# Side-chain swaps in a minibinder against YxiS

The target, YxiS from Bacillales: MNSKEMEQIIIERYKQDEDTMILVFAQWCVNHGLDAVELYMRAYPHQVSNGRLLETLALTAPKEEAGDIDDETVLQVLSLFGNEELAFVVSEEIDRRLKNNR

The starting binder, 81 residues long: MSKEEIVDKALEKVGIKPPDNIEILKDPKVSKEQKLEFVIAILGELIHVMKKGGKLSEEEKEILREVYKILLEALNEGSKQ

The site is mostly helical. It includes a stretch of the target from R13 to Q27, a loop-rich region from L59 to D70, and a helix bearing T73, V77, L80 and F81. The starting binder met it with helices 3 and 4. From helix 3, I40 lay against target T20, V77 and F81, while I47 covered target D19, T20 and L23. From helix 4, Y68 reached target L23 and Q27, L72 rested on target A66 and I69, and N76 hydrogen-bonded to the target's loop backbone and T73.

All structures and binding effects here were computed from models, and none was measured. Each variant was built from the best design so far, called the parent, and compared with it.

## 1. I40V + Y68L

The complex with the binder bearing I40V + Y68L was predicted to be far looser than with the parent. No reliable pose emerged. Valine shortened the helix 3 side chain that had reached target T20, V77 and F81. On helix 4, leucine removed the ring lying against target L23 and the hydroxyl bonded to target Q27. Either loss could have been responsible.

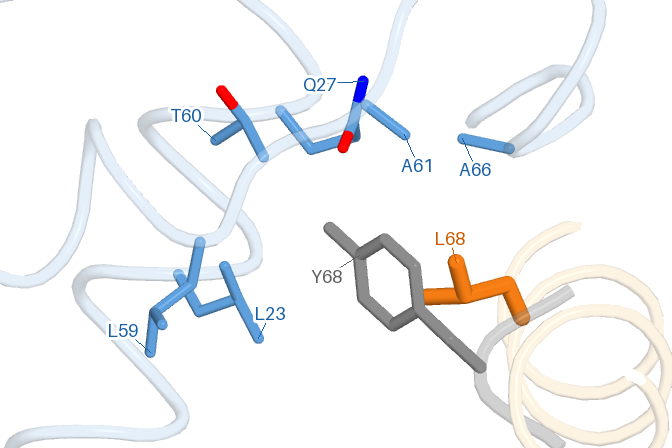
Y68L is laid onto the parent's pose near target L23, Q27 and A66, with the old side chain gray, the new one orange and target residues blue. Here and below, any dashes link polar atoms that lie close in one sampled model; the discussion ignores those that don't recur across predictions.

## 2. I6K + S79A

In this binder, I6K + S79A left predicted binding about the same, and the parent was retained. Binder position 6, in helix 1, made no lasting target contact with either side chain. On helix 4, alanine gave up serine's hydrogen bond to target T73 but still packed there, and a backbone hydrogen bond to target Q76 appeared. The serine hydroxyl seemed dispensable.

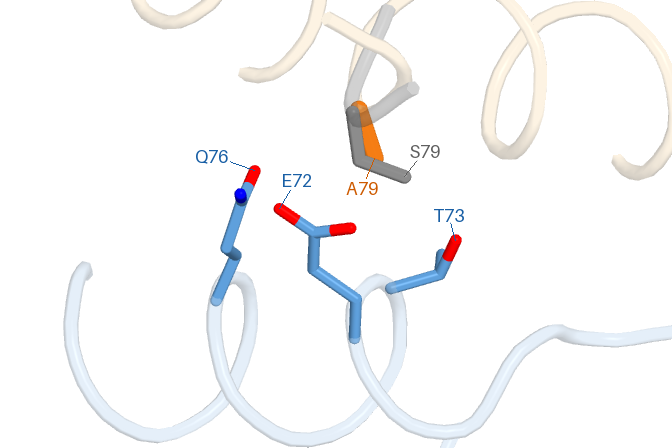
S79A is shown beside target E72, T73 and Q76.

## 3. A41F + I47R + H48N

In the A41F + I47R + H48N variant, the modelled hold on the target was stronger, and this design became the parent. All three swaps lay in helix 3. F41 reached target R13, where alanine had made no steady contact. R47 packed along target L23 and L59 and formed a salt bridge with target D19, which binder K51 relinquished. Arginine suits such a mixed surface, having a hydrocarbon stem and a charged tip.

N48 hydrogen-bonded to target Q16, which histidine had only grazed, and binder E45 bonded to it too. The gain could not be assigned to any one swap.

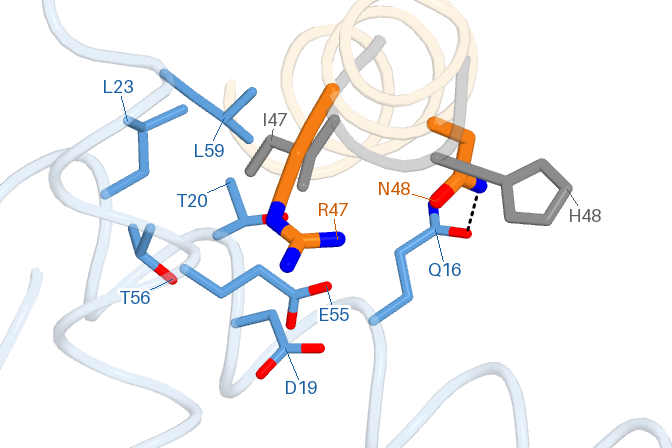
I47R and H48N are shown with target Q16, D19, L23 and L59.

## 4. L46V + K80R

Carrying L46V + K80R, the binder was expected to interact more strongly than the parent, and both swaps were carried forward. On helix 4, K80 had scarcely reached target D70, whereas the longer arginine formed a salt bridge with it. Binder position 46 had no steady target contact before or after. The bridge was the visible gain, although an indirect effect of valine within helix 3 remained possible.

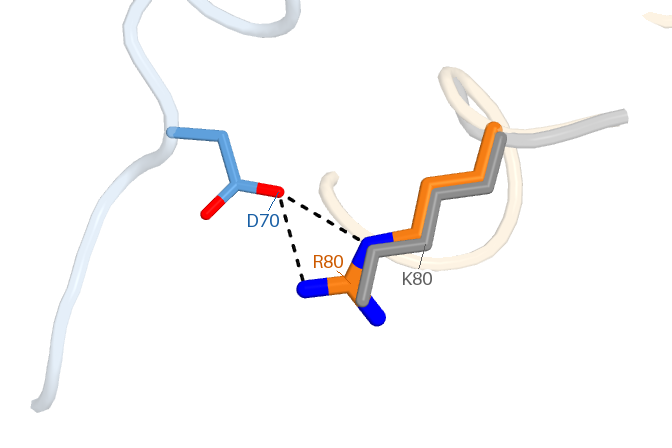
K80R is shown with target D70.

## 5. K69L + L72F + N76H

The complex formed with K69L + L72F + N76H was likely much looser than the parent's, and its pose was uncertain. These helix 4 positions had followed the target's loop: K69 at A66 and G67, L72 at A66 and I69, and N76 at the backbone of D68 and D70. Backbone hydrogen bonds demand close geometry, so the larger rings at 72 and 76 may have spoiled the fit.

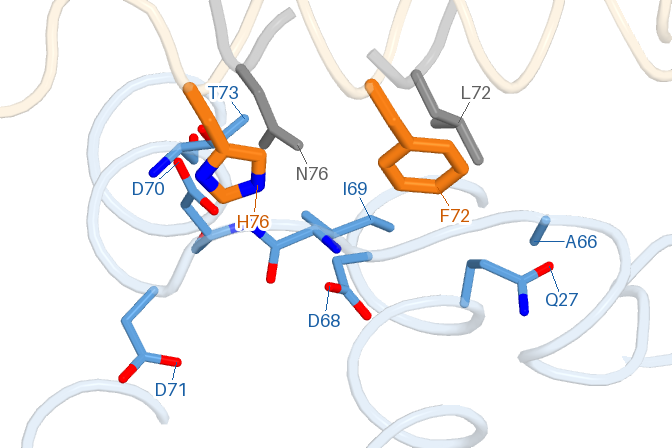
N76H and L72F are laid onto the parent's pose near target A66, D68, I69, D70 and T73.

## 6. L36M + K51L

The swaps L36M + K51L reduced predicted binding. On helix 3, methionine touched target Q76 instead of L80, exchanging a hydrophobic partner for a polar one. L51 still packed against target L59 but could not keep lysine's salt bridge with target E55. Binder R47 took up that bridge, so the contacts only partly explained the decline.

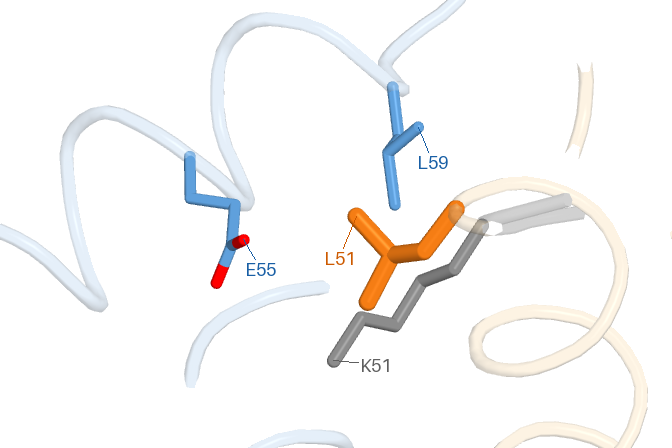
K51L is shown between target E55 and L59.

## 7. E33D + E37S + S79G

With E33D + E37S + S79G, the binder's computed hold was weaker. Both helix 3 glutamates had packed against target L80, as the carbon stems of charged residues can. D33 kept that contact, but the short S37 nearly lost it. G79 no longer engaged target T73 and only brushed target Q76. Thinner packing and glycine's poor helix-forming tendency were plausible causes.

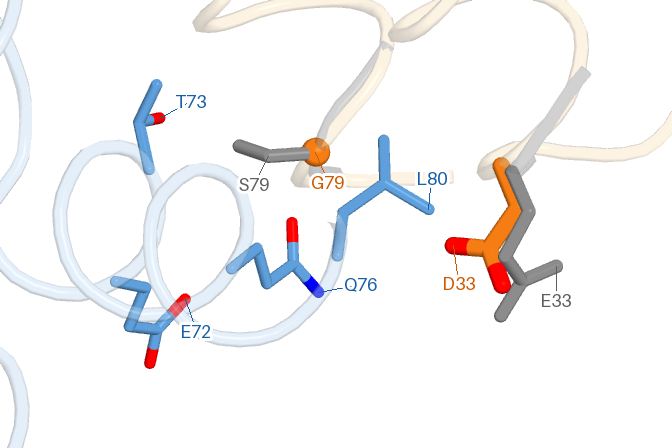
S79G and E33D are shown with target T73, Q76 and L80.

## 8. K69Y + L72I

Carrying K69Y + L72I, the binder formed a weaker predicted interaction than the parent. Y69 lay against target A66 and G67 just as lysine had, so the ring found no new partner. I72 kept target I69 but lost A66. Isoleucine branches nearer the backbone than leucine, and that shape may have fitted the loop less well.

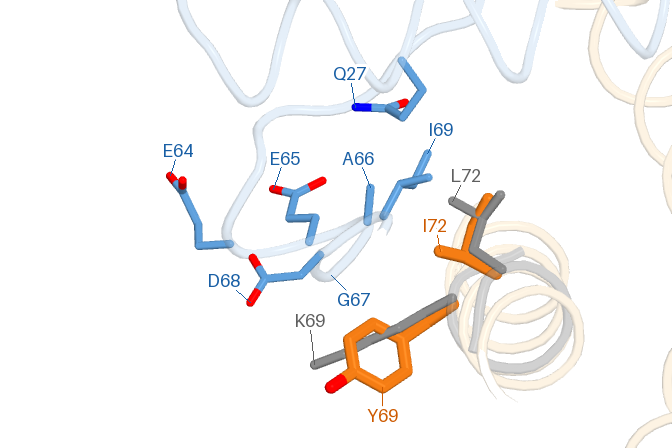
K69Y and L72I are shown near target A66, G67 and I69.

## 9. V67L + S79A

The complex bearing V67L + S79A was likely tighter, and this variant became the parent. A79 kept the packing on target T73 and the backbone bond to target Q76, losing only the side-chain hydrogen bond. Binder position 67 made no steady target contact as either residue. The contacts therefore did not explain the gain. Both new residues favor helices and may have steadied helix 4, though S79A had brought no net benefit in variant 2.

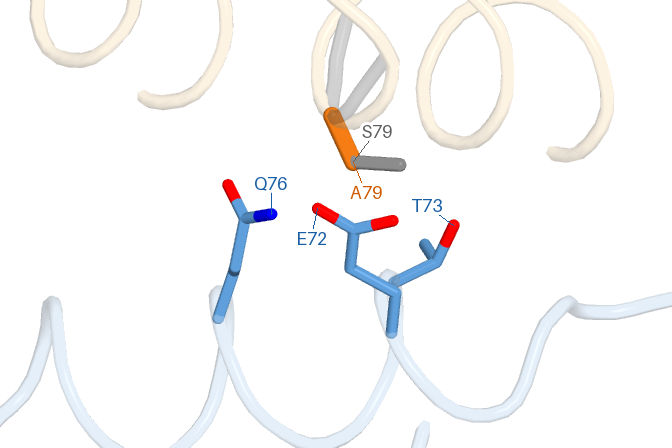
S79A is shown with target E72, T73 and Q76.

## 10. L36F + N48D + L75M

In this binder, L36F + N48D + L75M sharply reduced predicted binding. The model could not place it reliably. Phenylalanine added bulk where L36 had skimmed target Q76 and L80, and a more flexible methionine replaced the leucine against target V24. D48 turned a neutral partner of target Q16 into a negative charge near acidic target D17 and D19, possibly causing repulsion.

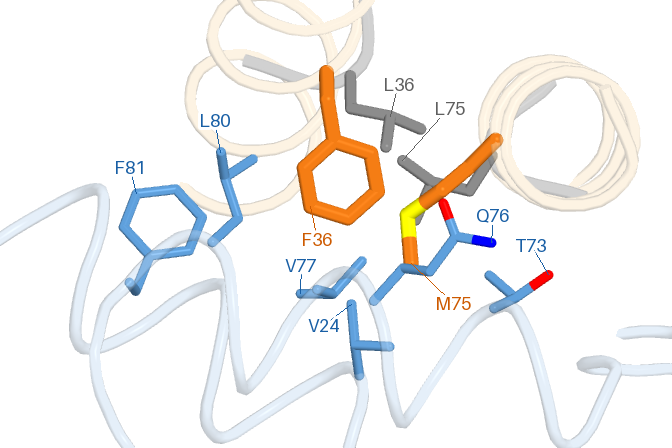
L75M and L36F are laid onto the parent's pose near target V24, Q76, V77 and L80.

## 11. E37K + L72I

In the E37K + L72I variant, the predicted hold was far weaker. K37 left target L80 for Y14 and F81, and I72 again lost target A66. Elsewhere, binder F41 and N48 lost their hydrogen bonds to target Q16, and binder M50 parted from target L59. Changes so widely spread suggested that helix 3 had shifted.

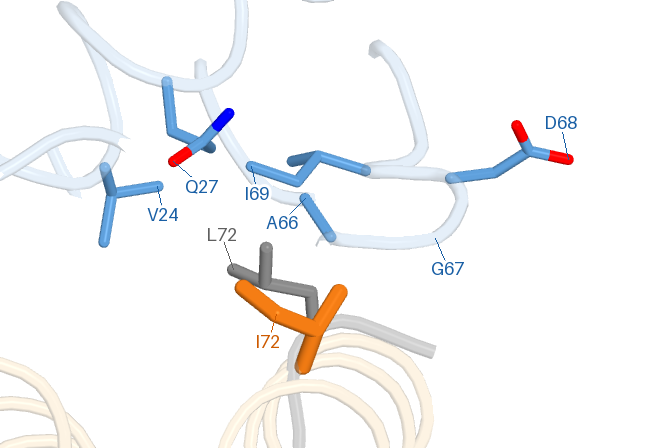
L72I is shown near target Q27, A66 and I69.

## 12. I40K + M50L + N76S

Carrying I40K + M50L + N76S, the binder was expected to interact much more weakly, and no convincing pose was found. Lysine brought a charge to the largely nonpolar patch of target T20, V77 and F81, where burial would be costly. Serine was probably too short to reproduce N76's bonds to the target loop. The milder M50L, facing target L59, could not be judged separately.

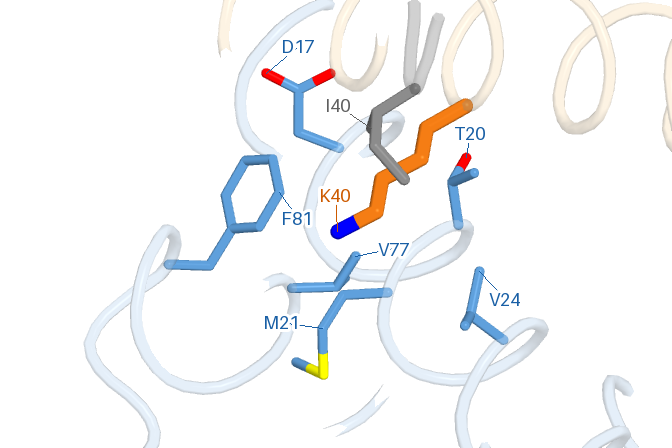
I40K is laid onto the parent's pose among target T20, V24, V77 and F81.

## 13. E45Q + R80K

The complex with E45Q + R80K was likely about as tight as that of the parent, which was kept. Q45 only grazed target Q16, and K80 lost the salt bridge with target D70. Neither polar link appeared essential, perhaps because water competes for such groups. This also cautioned against crediting the gain in variant 4 to R80 alone.

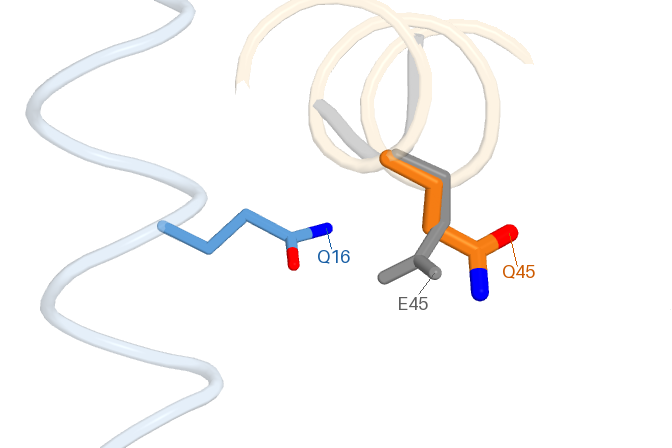
E45Q is shown beside target Q16.

## 14. E45D + A79D

The swaps E45D + A79D greatly reduced computed binding. Neither aspartate held a steady target contact. Binder F41 and N48 also lost their bonds to target Q16, and binder E33 left target L80. Since losing the E45 bond had been tolerated in variant 13, other causes seemed likelier. Aspartate is a poor helix former, and D79 placed a negative charge near the target's acidic D70 and E72.

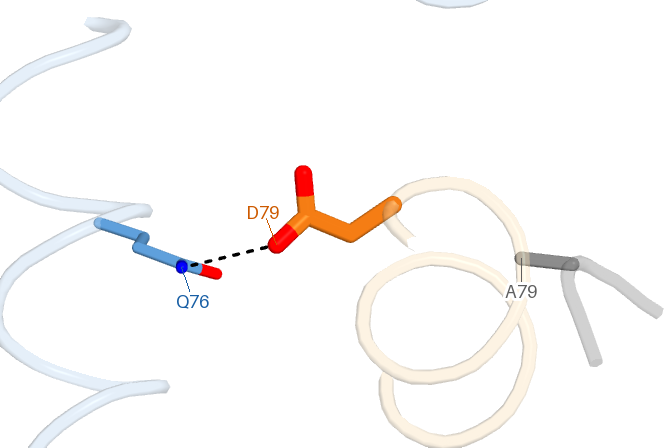
A79D is shown near target Q76, with the old binder laid onto the new pose.

## 15. G44A + R47P

In the G44A + R47P variant, the modelled hold was much weaker. No dependable pose remained. Binder G44 had sat by target Q16 and T20, where even a methyl group might crowd the helices. Proline removed R47's packing and its bridge to target D19, and, lacking a backbone NH, probably distorted helix 3.

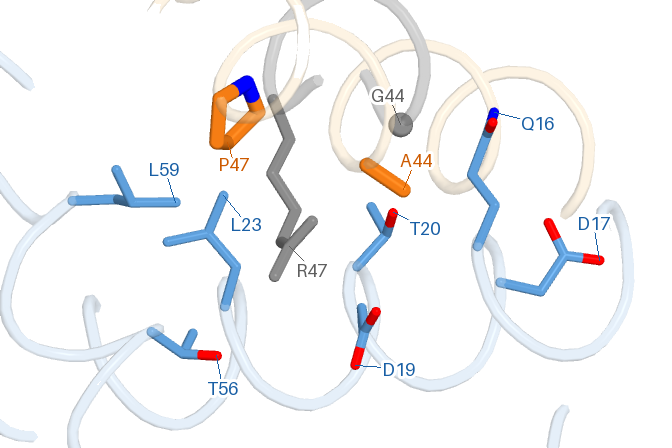
R47P and G44A are laid onto the parent's pose near target Q16, D19, T20 and L23.

## 16. R47K + L72I

Carrying R47K + L72I, the binder had a far weaker predicted interaction and no well-defined pose. Lysine preserved the positive charge but lacked arginine's broad, flat tip, and may have spanned target D19, L23 and L59 less well. However, L72I had already appeared in other weakened variants, so lysine's share was unclear.

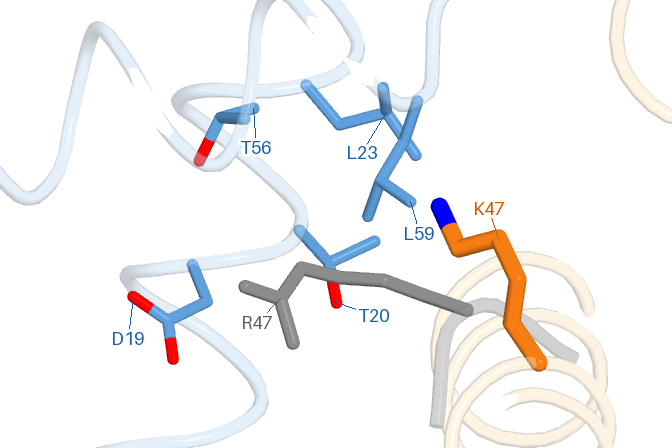
R47K is laid onto the parent's pose near target D19, L23 and L59.

## 17. L43I + G44T

The complex bearing L43I + G44T was likely far looser, with no reliable arrangement of the chains. Both binder positions had faced target T20. The swaps put side chains that branch near the backbone next to each other in helix 3, and threonine added bulk where glycine had none. Crowding against the target helix was a reasonable inference.

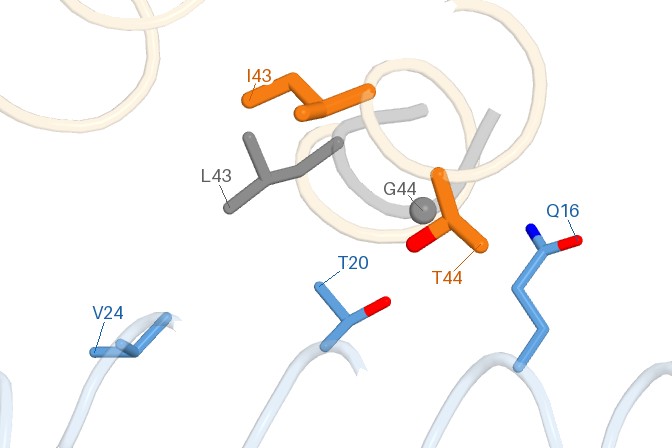
G44T and L43I are laid onto the parent's pose near target Q16, T20 and V24.

## 18. F41Y + R47E

In this binder, F41Y + R47E strongly reduced predicted binding, leaving the pose unresolved. Tyrosine added a hydroxyl to the ring that had rested on target R13. Glutamate reversed the charge facing target D19, replacing attraction with probable repulsion. The reversal was the likelier cause, although it was not tested alone.

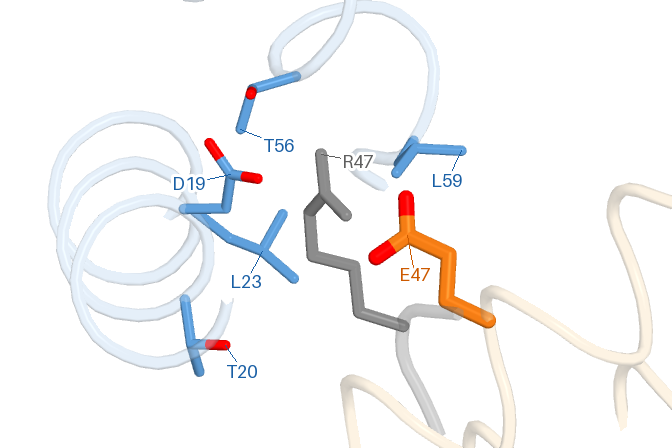
R47E is laid onto the parent's pose near target D19, L23 and L59.

## 19. L43K + N76D

In the L43K + N76D variant, the expected hold was far weaker. Again, no trustworthy pose emerged. Lysine put a charge where leucine had packed against target T20. Aspartate matches asparagine in size but lacks its hydrogen-bond-donating amide, and it would have brought a negative charge beside target D68 and D70.

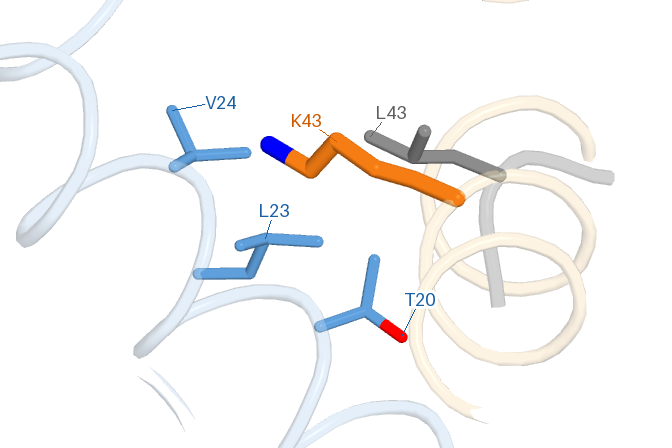
L43K is laid onto the parent's pose near target T20, L23 and V24.

## The resulting design

The best design overall was variant 9, carrying A41F + L46V + I47R + H48N + V67L + S79A + K80R. Its modelled interface was well defined, and it was predicted to bind far better than the starting binder.

Its sequence: MSKEEIVDKALEKVGIKPPDNIEILKDPKVSKEQKLEFVIFILGEVRNVMKKGGKLSEEEKEILRELYKILLEALNEGARQ

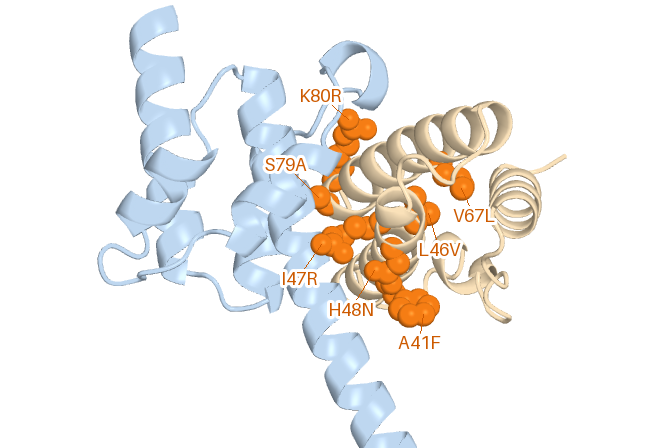
The whole final complex is shown with the target pale blue, the binder pale orange and the side chains that differ from the start as orange spheres.

## What this target wants from a binder

Because the swaps came in groups, these preferences are inferences. On binder helix 3, the predictions favor hydrophobic I40 and L43 against target T20, with I40 also reaching V77 and F81, and glycine at 44 to leave room. They favor F41 against target R13, neutral N48 at target Q16, and R47 joining target D19 to the L23 and L59 surface. Long side chains at binder positions 37 and 51, glutamate and lysine respectively, suit target L80 and L59.

On binder helix 4, they favor Y68 at target L23 and Q27, leucine at 72 against target A66 and I69, and leucine at 75 against target V24. The amide of N76 suits the target's loop backbone, and alanine or serine fits at 79. The polar links from binder E45 and R80 appear optional.

The predictions disfavor charges at binder positions 40 and 43, added bulk at 44, proline within helix 3, and isoleucine at 72. They also argue against acidic side chains at 47, 48, 76 and 79, which face an already acidic target surface.